# An antibody against a clostridial benzoate catabolism regulator

The target is an anaerobic benzoate catabolism transcriptional regulator from Clostridia, possibly just one domain of it. The binding site spans its first helix, the adjoining loop, and nearby patches from the middle and end of the chain.

Target sequence: MEYFEILGIIVCEMRKEKKMSRKTLAMETGYSSTQIGRLERGKIKNPAYKMIAEIENVLDINMRSEIENFANKSDDKIAGIYKN

Starting antibody Fv: VH: EVQLQESGPSLVKPSQTLSLTCSVTGDSVTSQSWSWIRKFPGNKLEYMGYIDPSGDTYYHPSLKSRISITRDTSKNQYYLQLNSVTTEDTATYYCASYSLDVWGAGTTVTVSS VL: DIVLTQSPATLSVTPGDSVSLSCRASQSVGAHLHWYQQKSHESPRLLIKYASILESGIPSRFSGSGSGTDFTLSINSVETEDFGMYFCQQSYDYPYTFGGGTKLEIK

Predicted structure:
């Protein structure tokens, strides 16, 4: 599973845990609902730093930490990708 | 290791409230979101809702008028209440982690006169 | 609601056969599709998460593939303990939904 696919899963799951619609996240971050949906589905292979930073701010998460937590819970080859 | 165990009545009469308890061990009930799922006769599974770490809830739209999910942090338990049950609520009820990677054993509830 | 359609409804096989189970979503769910096994009188057991990630403790003969709307669970060389129900589940949009299941049974 690629880094940008994992990123999309995390955005989707964290948004849902905060009971936020895709439309609301889009509005709060200044992106379109279509762009948020494509990010979440793993269709944006090189998401802009600014896009990720805005999402982190709105969702109140640390993306690096969330990716590391995902890899540890997976107990699989993904953990090796994010080793220093 | 996280473990979940459902408890409650196996028989409930129509129009009554179904009340179930999930006991959580190996993790705090406030450390993540926790779910209720049910399986009807005929193998149809329905995701009923969850309670998150802050105590806020999500409910399946078809159940929203009669479902309540709550918790007791001192007992490390969370609860399902389903009001005004009918025979169509006969199912096996499971508690599970939010990501559905840990499930309780399930408890079968029959709604009958 | 996102509808998940599983096929076939029943799959009869001999131990040692390799099989594929299909799950089709009514709209794209990206990689937010998970597979569960449920044997008689047991709770569901997570096999595959996010379309292709094998859950810890699940035998490597299980694998998942697909993205978007079409997903496949594959079992390479079915063992006798593999017989039972298999469900797909999407976590892309609320309400989360399950497929109707595929029963894997001995021929």
């Amino acid at each position: 599973m690629e880094y940008f696919e994992i990123l999309g899963i995390i955005v989707c799951e964290m948004r849902k845990e905060k009971k936020m619609s895709r439309k609301t996240l889009a509005m709060e971050t200044g992106y379109s609902s279509t762009q948020i949906g494509r990010l979440e589905r793993g269709k944006i292979k090189n998401p802009a730093y600014k896009m990720i930073a805005e999402i982190e701010n709105v969702l109140d998460i640390n993306m690096r930490s969330e990716i590391e937590n995902f890899a540890n819970k997976s107990d699989d080859k993904i953990a090796g990708i994010y080793k220093n | 290791e996280v473990q979940l165990q459902e408890s409650g009545p196996s028989l409930v009469k129509p129009s009554q409230t179904l009340s179930l308890t999930c006991s959580v061990t190996g993790d705090s009930v406030t450390s993540q979101s926790w779910s209720w799922i049910r399986k009807f006769p005929g193998n149809k599974l329905e995701y009923m809702g969850y309670i998150d770490p802050s105590g806020d809830t999500y409910y399946h739209p078809s159940l929203k008028s009669r479902i309540s999910i709550t918790r007791d942090t001192s007992k490390n338990q969370y609860y399902l209440q389903l009001n005004s049950v009918t025979t169509e609520d006969t199912a096996t009820y499971y508690c599970a982690s939010y990501s559905l990677d840990v499930w309780g054993a399930g408890t079968t509830v029959t709604v009958s006169s | 609601d996102i509808v998940l359609t599983q096929s076939p409804a029943t799959l009869s096989v001999t131990p040692g056969d390799s099989v594929s189970l299909s799950c089709r979503a009514s709209q794209s769910v990206g990689a937010h599709l998970h597979w569960y096994q449920q044997k008689s009188h047991e709770s569901p057991r997570l096999l595959i998460k996010y379309a292709s990630i094998l859950e810890s403790g699940i035998p490597s003969r299980f694998s998942g593939s697909g993205s978007g709307t079409d997903f496949t669970l594959s079992i390479n060389s079915v063992e006798t303990e593999d017989f039972g129900m298999y469900f797909c589940q999407q976590s892309y949009d609320y309400p989360y939904t399950f497929g109707g299941g595929t029963k894997l049974e001995i021929k």

Every structure and binding outcome here is computed, not measured. Numbering runs sequentially along each chain, without an antibody numbering scheme. Each round edits the parent, the best design so far.

## Around the target's Lys19, Arg22 and Glu17

Problem 1. Heavy-chain Asp52 forms a salt bridge with target Lys19. What does Asp52→Ser do to affinity?

Solution. It sharply reduces predicted affinity, and no reliable pose emerges. Serine probably fails because it is short and cannot balance the lysine's charge.

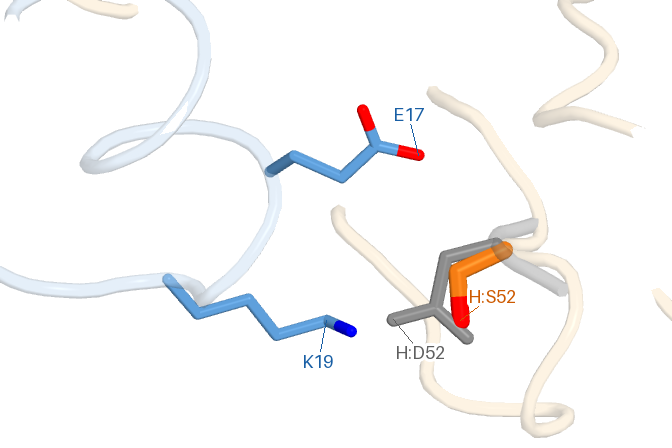
Heavy-chain Asp52→Ser overlaid on the parent's pose near target Glu17 and Lys19, with the old side chain gray, the new orange and target residues blue. Each close-up shows one of several predicted models, with close polar atoms joined by dashes; a bond that most other predictions lack is treated as absent in the text.

Problem 2. Light-chain Asp93 pairs with target Arg22. Can the Asp93→Ser variant out-bind the parent?

Solution. No, it is predicted to fall far short, with its placement uncertain. This salt bridge also appears to anchor the complex.

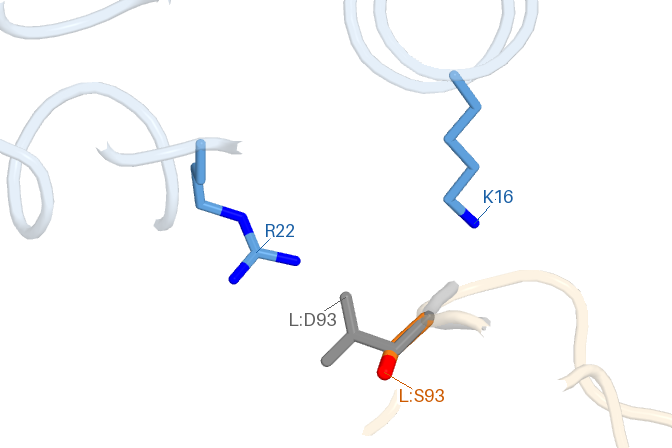
Light-chain Asp93→Ser overlaid on the parent's pose near target Lys16 and Arg22.

Problem 3. Heavy-chain Ser33 has no consistent target contact. With Ser33→Arg, would the binder hold on more firmly?

Solution. Yes, more firmly in the model, and this becomes the parent. Arginine grazes target Lys16 and Glu17, while light-chain Ile53 gains contact with target Ser74. A long, positive side chain may suit the nearby glutamates.

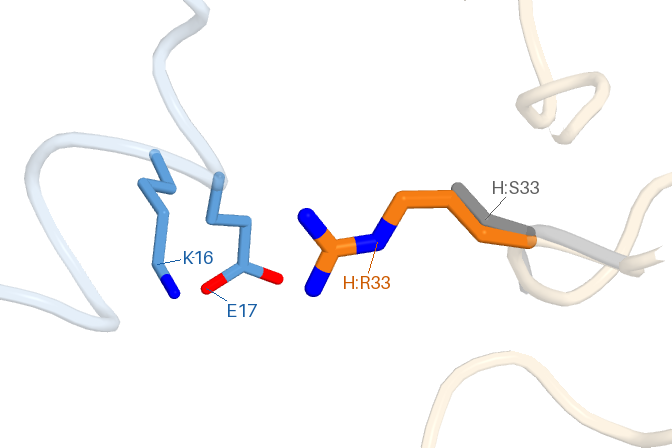
Heavy-chain Ser33→Arg near target Lys16 and Glu17, with the old binder overlaid on the new pose.

## Along the target's first helix

Problem 4. Light-chain Tyr50 rests against target Ile9 and Phe70 and hydrogen-bonds to Glu13. Does Tyr50→Val weaken or strengthen the association?

Solution. It greatly weakens the predicted association, leaving no dependable pose. Valine is probably too small to cover this hydrophobic patch.

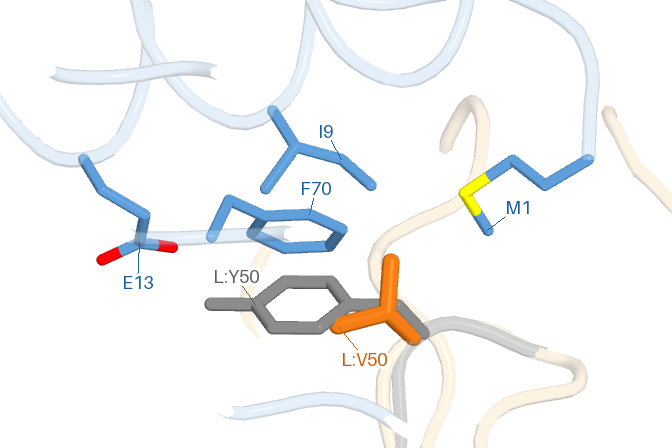
Light-chain Tyr50→Val overlaid on the parent's pose near target Met1, Ile9, Glu13 and Phe70.

Problem 5. Light-chain Ala31 brushes target Met1 and Ile9. What does Ala31→Ser do to affinity?

Solution. It leaves predicted affinity about the same, so the parent stays. Serine also skims target Glu5 and Arg41, but apparently adds little buried surface.

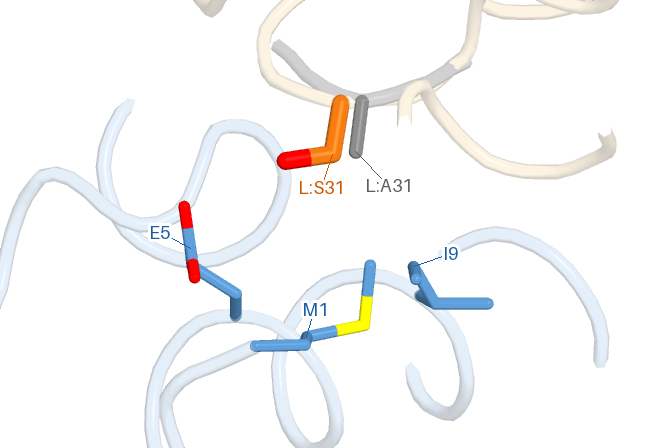
Light-chain Ala31→Ser near target Met1, Glu5 and Ile9.

Problem 6. Heavy-chain Arg33 lightly touches target Lys16 and Glu17. Can Arg33→Trp out-bind the parent?

Solution. No, computed binding is far weaker and the pose is unresolved. A rigid, bulky ring may fit poorly among charged residues that accommodate flexible arginine.

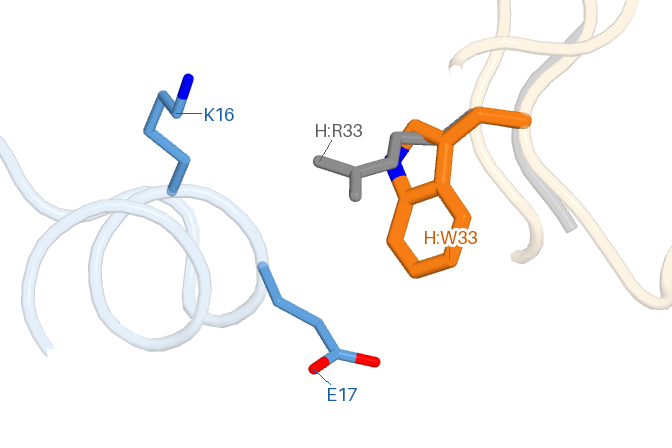
Heavy-chain Arg33→Trp overlaid on the parent's pose near target Lys16 and Glu17.

Problem 7. Heavy-chain Tyr98 grazes target Glu13 and Lys16. With Tyr98→Phe, would the binder hold on more firmly?

Solution. No, less firmly by prediction. Phenylalanine grazes only Glu13. The missing hydroxyl may suit these charged surroundings, although it made no clear hydrogen bond to the target.

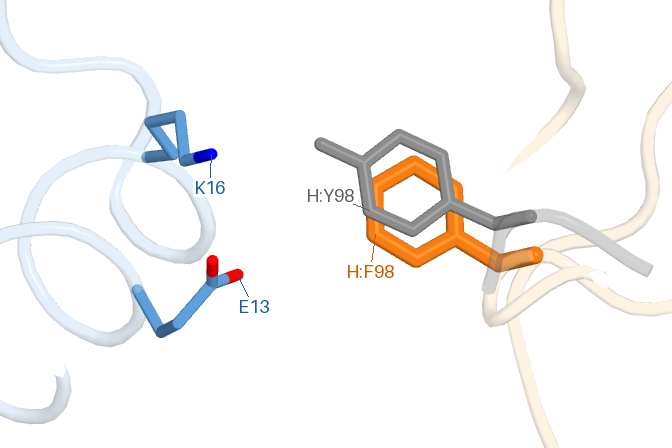
Heavy-chain Tyr98→Phe near target Glu13 and Lys16.

Problem 8. In the current parent, heavy-chain Asp52 only just reaches target Lys19. Does Asp52→Asn weaken or strengthen the association?

Solution. It weakens the modelled association. Asparagine keeps no regular contact, and target Glu13 trades its hydrogen bond with light-chain Tyr50 for a salt bridge with heavy-chain Arg33. Since asparagine is close to aspartate in shape, the negative charge seems to matter.

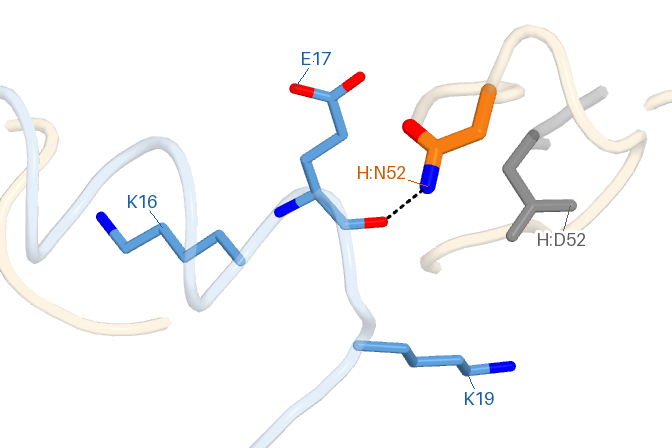
Heavy-chain Asp52→Asn near target Lys16, Glu17 and Lys19.

## The light-chain loops and framework

Problem 9. Light-chain Ser28 brushes target Arg41. What does Ser28→Thr do to affinity?

Solution. It reduces predicted affinity, even though threonine sits more snugly against Arg41. The contacts do not explain the loss.

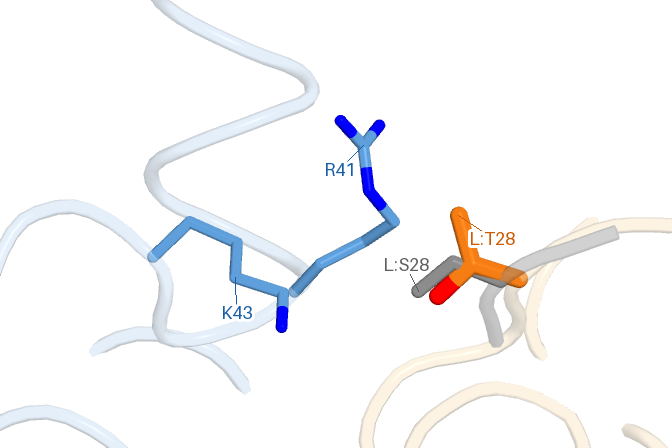
Light-chain Ser28→Thr near target Arg41 and Lys43.

Problem 10. Light-chain Ser91 hydrogen-bonds to target Lys16 through its backbone. Can Ser91→Tyr out-bind the parent?

Solution. No, it is expected to fall well short, and no convincing pose is found. Tyrosine has the same backbone, so its bulk is the likely problem.

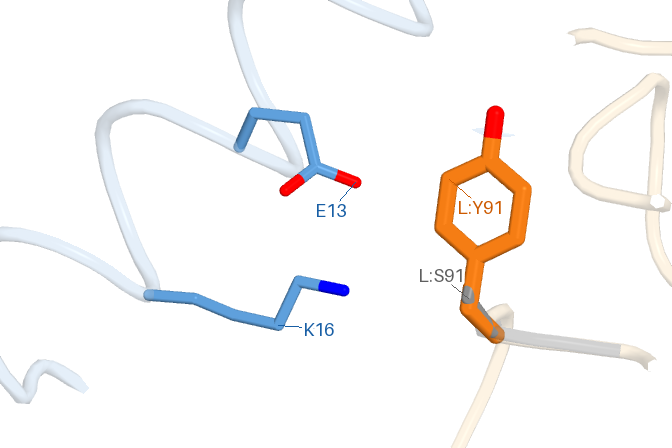
Light-chain Ser91→Tyr overlaid on the parent's pose near target Glu13 and Lys16.

Problem 11. Light-chain Ala31 still only skims target Met1 and Ile9. With Ala31→Leu, would the binder hold on more firmly?

Solution. Yes, the predicted hold is firmer, and Leu31 joins heavy-chain Arg33 in the parent. Leucine nestles against target Glu5 and Ile9, probably burying nonpolar surface that alanine and serine are too short to cover.

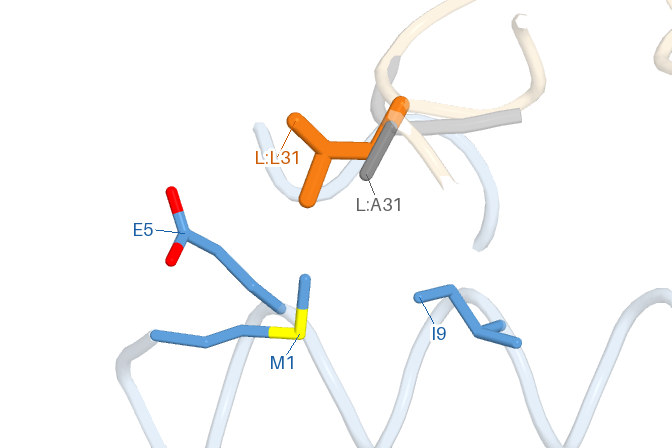
Light-chain Ala31→Leu near target Met1, Glu5 and Ile9.

Problem 12. Light-chain Ser56 makes no lasting target contact. Does Ser56→Glu weaken or strengthen the association?

Solution. It does neither in the model and is not kept. Glutamate finds no partner either, so it probably faces solvent.

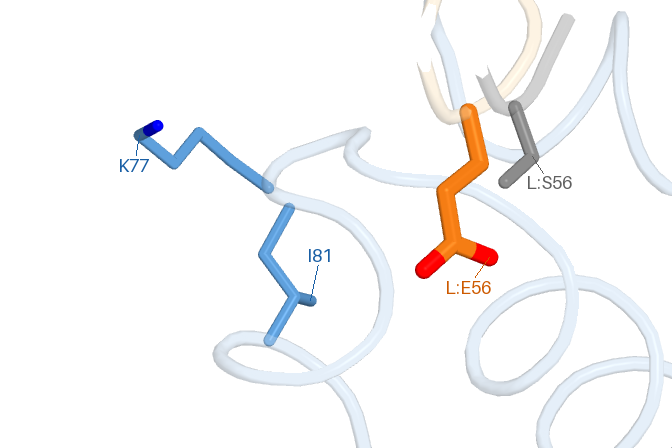
Light-chain Ser56→Glu near target Lys77 and Ile81.

Problem 13. Light-chain Lys49, in the framework, has no regular target contact. What does Lys49→Arg do to affinity?

Solution. Predicted affinity is essentially unchanged, and the parent stands. Arginine hydrogen-bonds to the backbone of target Lys73, but this may merely replace a bond to water.

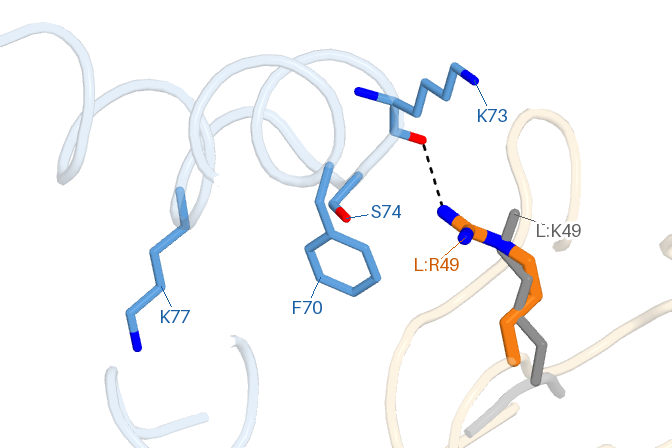
Light-chain Lys49→Arg near target Phe70, Lys73, Ser74 and Lys77.

Problem 14. Light-chain Gly30 just touches target Arg41. Can Gly30→Thr out-bind the parent?

Solution. No, predicted binding drops steeply, with no trustworthy pose. Branched threonine may crowd the target or disturb a loop shape that depends on glycine.

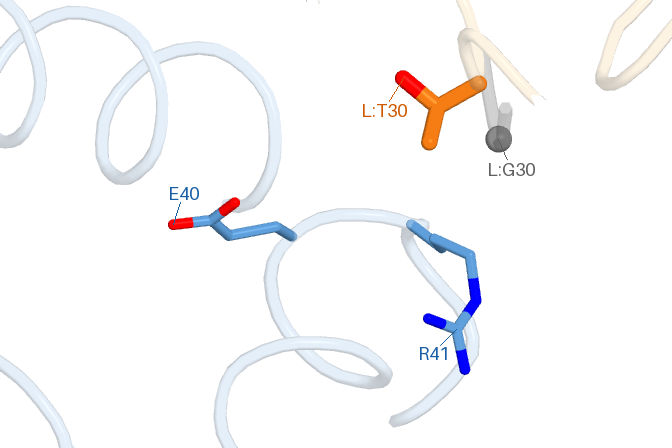
Light-chain Gly30→Thr near target Glu40 and Arg41.

## Aromatic contacts and the rim

Problem 15. Light-chain Tyr50 lies against target Ile9, Glu13 and Phe70, hydrogen-bonding to Glu13. With Tyr50→Trp, would the binder hold on more firmly?

Solution. Yes, more firmly as computed, and Trp50 enters the parent. It meets the same residues without the hydrogen bond. Together with the valine result, this suggests that broad aromatic coverage matters more than the hydroxyl.

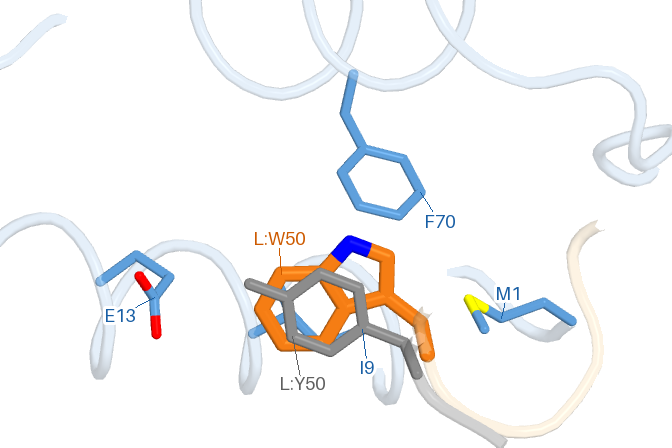
Light-chain Tyr50→Trp near target Met1, Ile9, Glu13 and Phe70.

Problem 16. Light-chain Tyr92 presses against target Arg22 and Arg41 and hydrogen-bonds to both, also reaching Arg22 through its backbone. Does Tyr92→Arg weaken or strengthen the association?

Solution. It severely weakens the predicted association, and the pose becomes unreliable. The edit removes the ring and probably introduces repulsion from both target arginines.

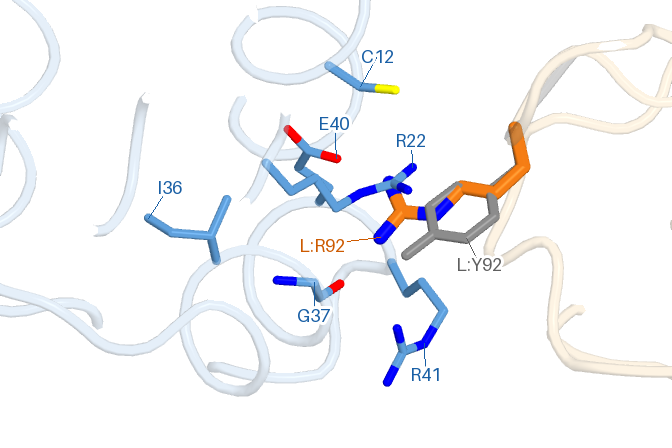
Light-chain Tyr92→Arg overlaid on the parent's pose near target Cys12, Arg22, Ile36, Gly37, Glu40 and Arg41.

Problem 17. Heavy-chain Tyr58 grazes target Lys19. What does Tyr58→Trp do to affinity?

Solution. It leaves computed affinity roughly where it was and is not carried forward. Tryptophan makes no consistent contact, suggesting that the original touch contributes little.

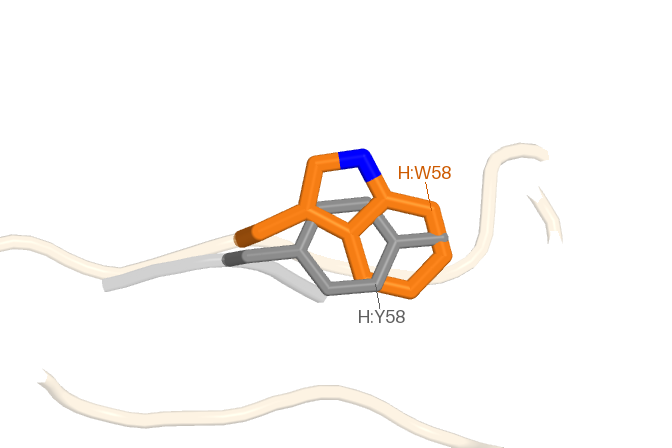
Heavy-chain Tyr58→Trp, with no target residue close enough to be drawn.

Problem 18. Light-chain Ser28 remains in slight contact with target Arg41. Can Ser28→Trp out-bind the parent?

Solution. No, it is predicted to fall far short, despite lying against target Arg41 and Lys43. As with threonine, more contact accompanies a poorer result, perhaps because bulk here displaces the loop or Arg41.

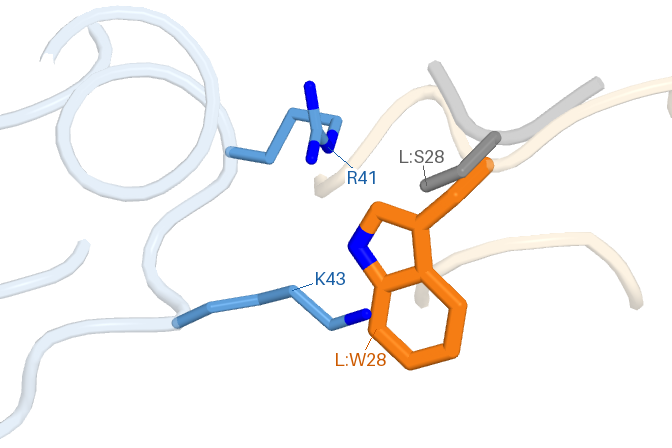
Light-chain Ser28→Trp near target Arg41 and Lys43.

## What this target wants

The best design combines heavy-chain Ser33→Arg with light-chain Ala31→Leu/Tyr50→Trp. It is predicted to bind far better than the start, with a confidently modelled interface.

Final sequence: VH: EVQLQESGPSLVKPSQTLSLTCSVTGDSVTSQRWSWIRKFPGNKLEYMGYIDPSGDTYYHPSLKSRISITRDTSKNQYYLQLNSVTTEDTATYYCASYSLDVWGAGTTVTVSS VL: DIVLTQSPATLSVTPGDSVSLSCRASQSVGLHLHWYQQKSHESPRLLIKWASILESGIPSRFSGSGSGTDFTLSINSVETEDFGMYFCQQSYDYPYTFGGGTKLEIK

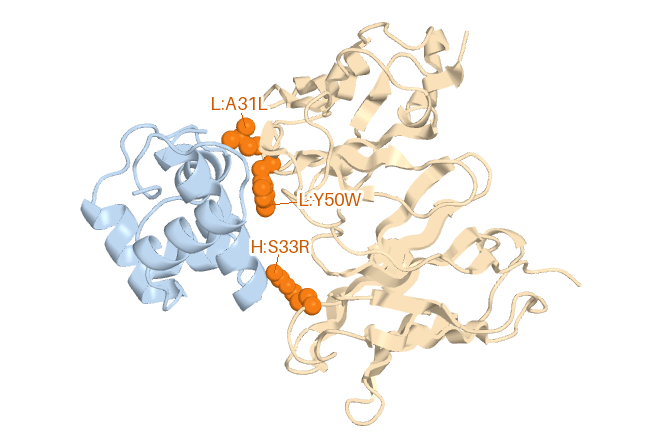
The final complex, with the target pale blue, the binder pale orange and side chains that differ from the start as orange spheres.

The predictions favor hydrophobic cover over target Met1, Ile9 and Phe70, supplied by leucine at light-chain 31 and a large aromatic at light-chain 50. Light-chain His32 and Ile53 extend this surface, though neither was varied.

They also favor matching the target's charged residues: heavy-chain Asp52 for Lys19, light-chain Asp93 for Arg22, and heavy-chain Arg33 beside Glu17. Tyrosine is preferred at light-chain 92, against target Arg22 and Arg41, and at heavy-chain 98. Target Lys16 is held by the backbone of light-chain Ser91 and by the untested light-chain Tyr94 and Tyr96.

The predictions argue against neutralizing either aspartate, shrinking light-chain 50, putting positive charge at light-chain 92, or placing tryptophan at heavy-chain 33. Light-chain 28, 30 and 91 do best kept small, even where a larger side chain would touch more of the target.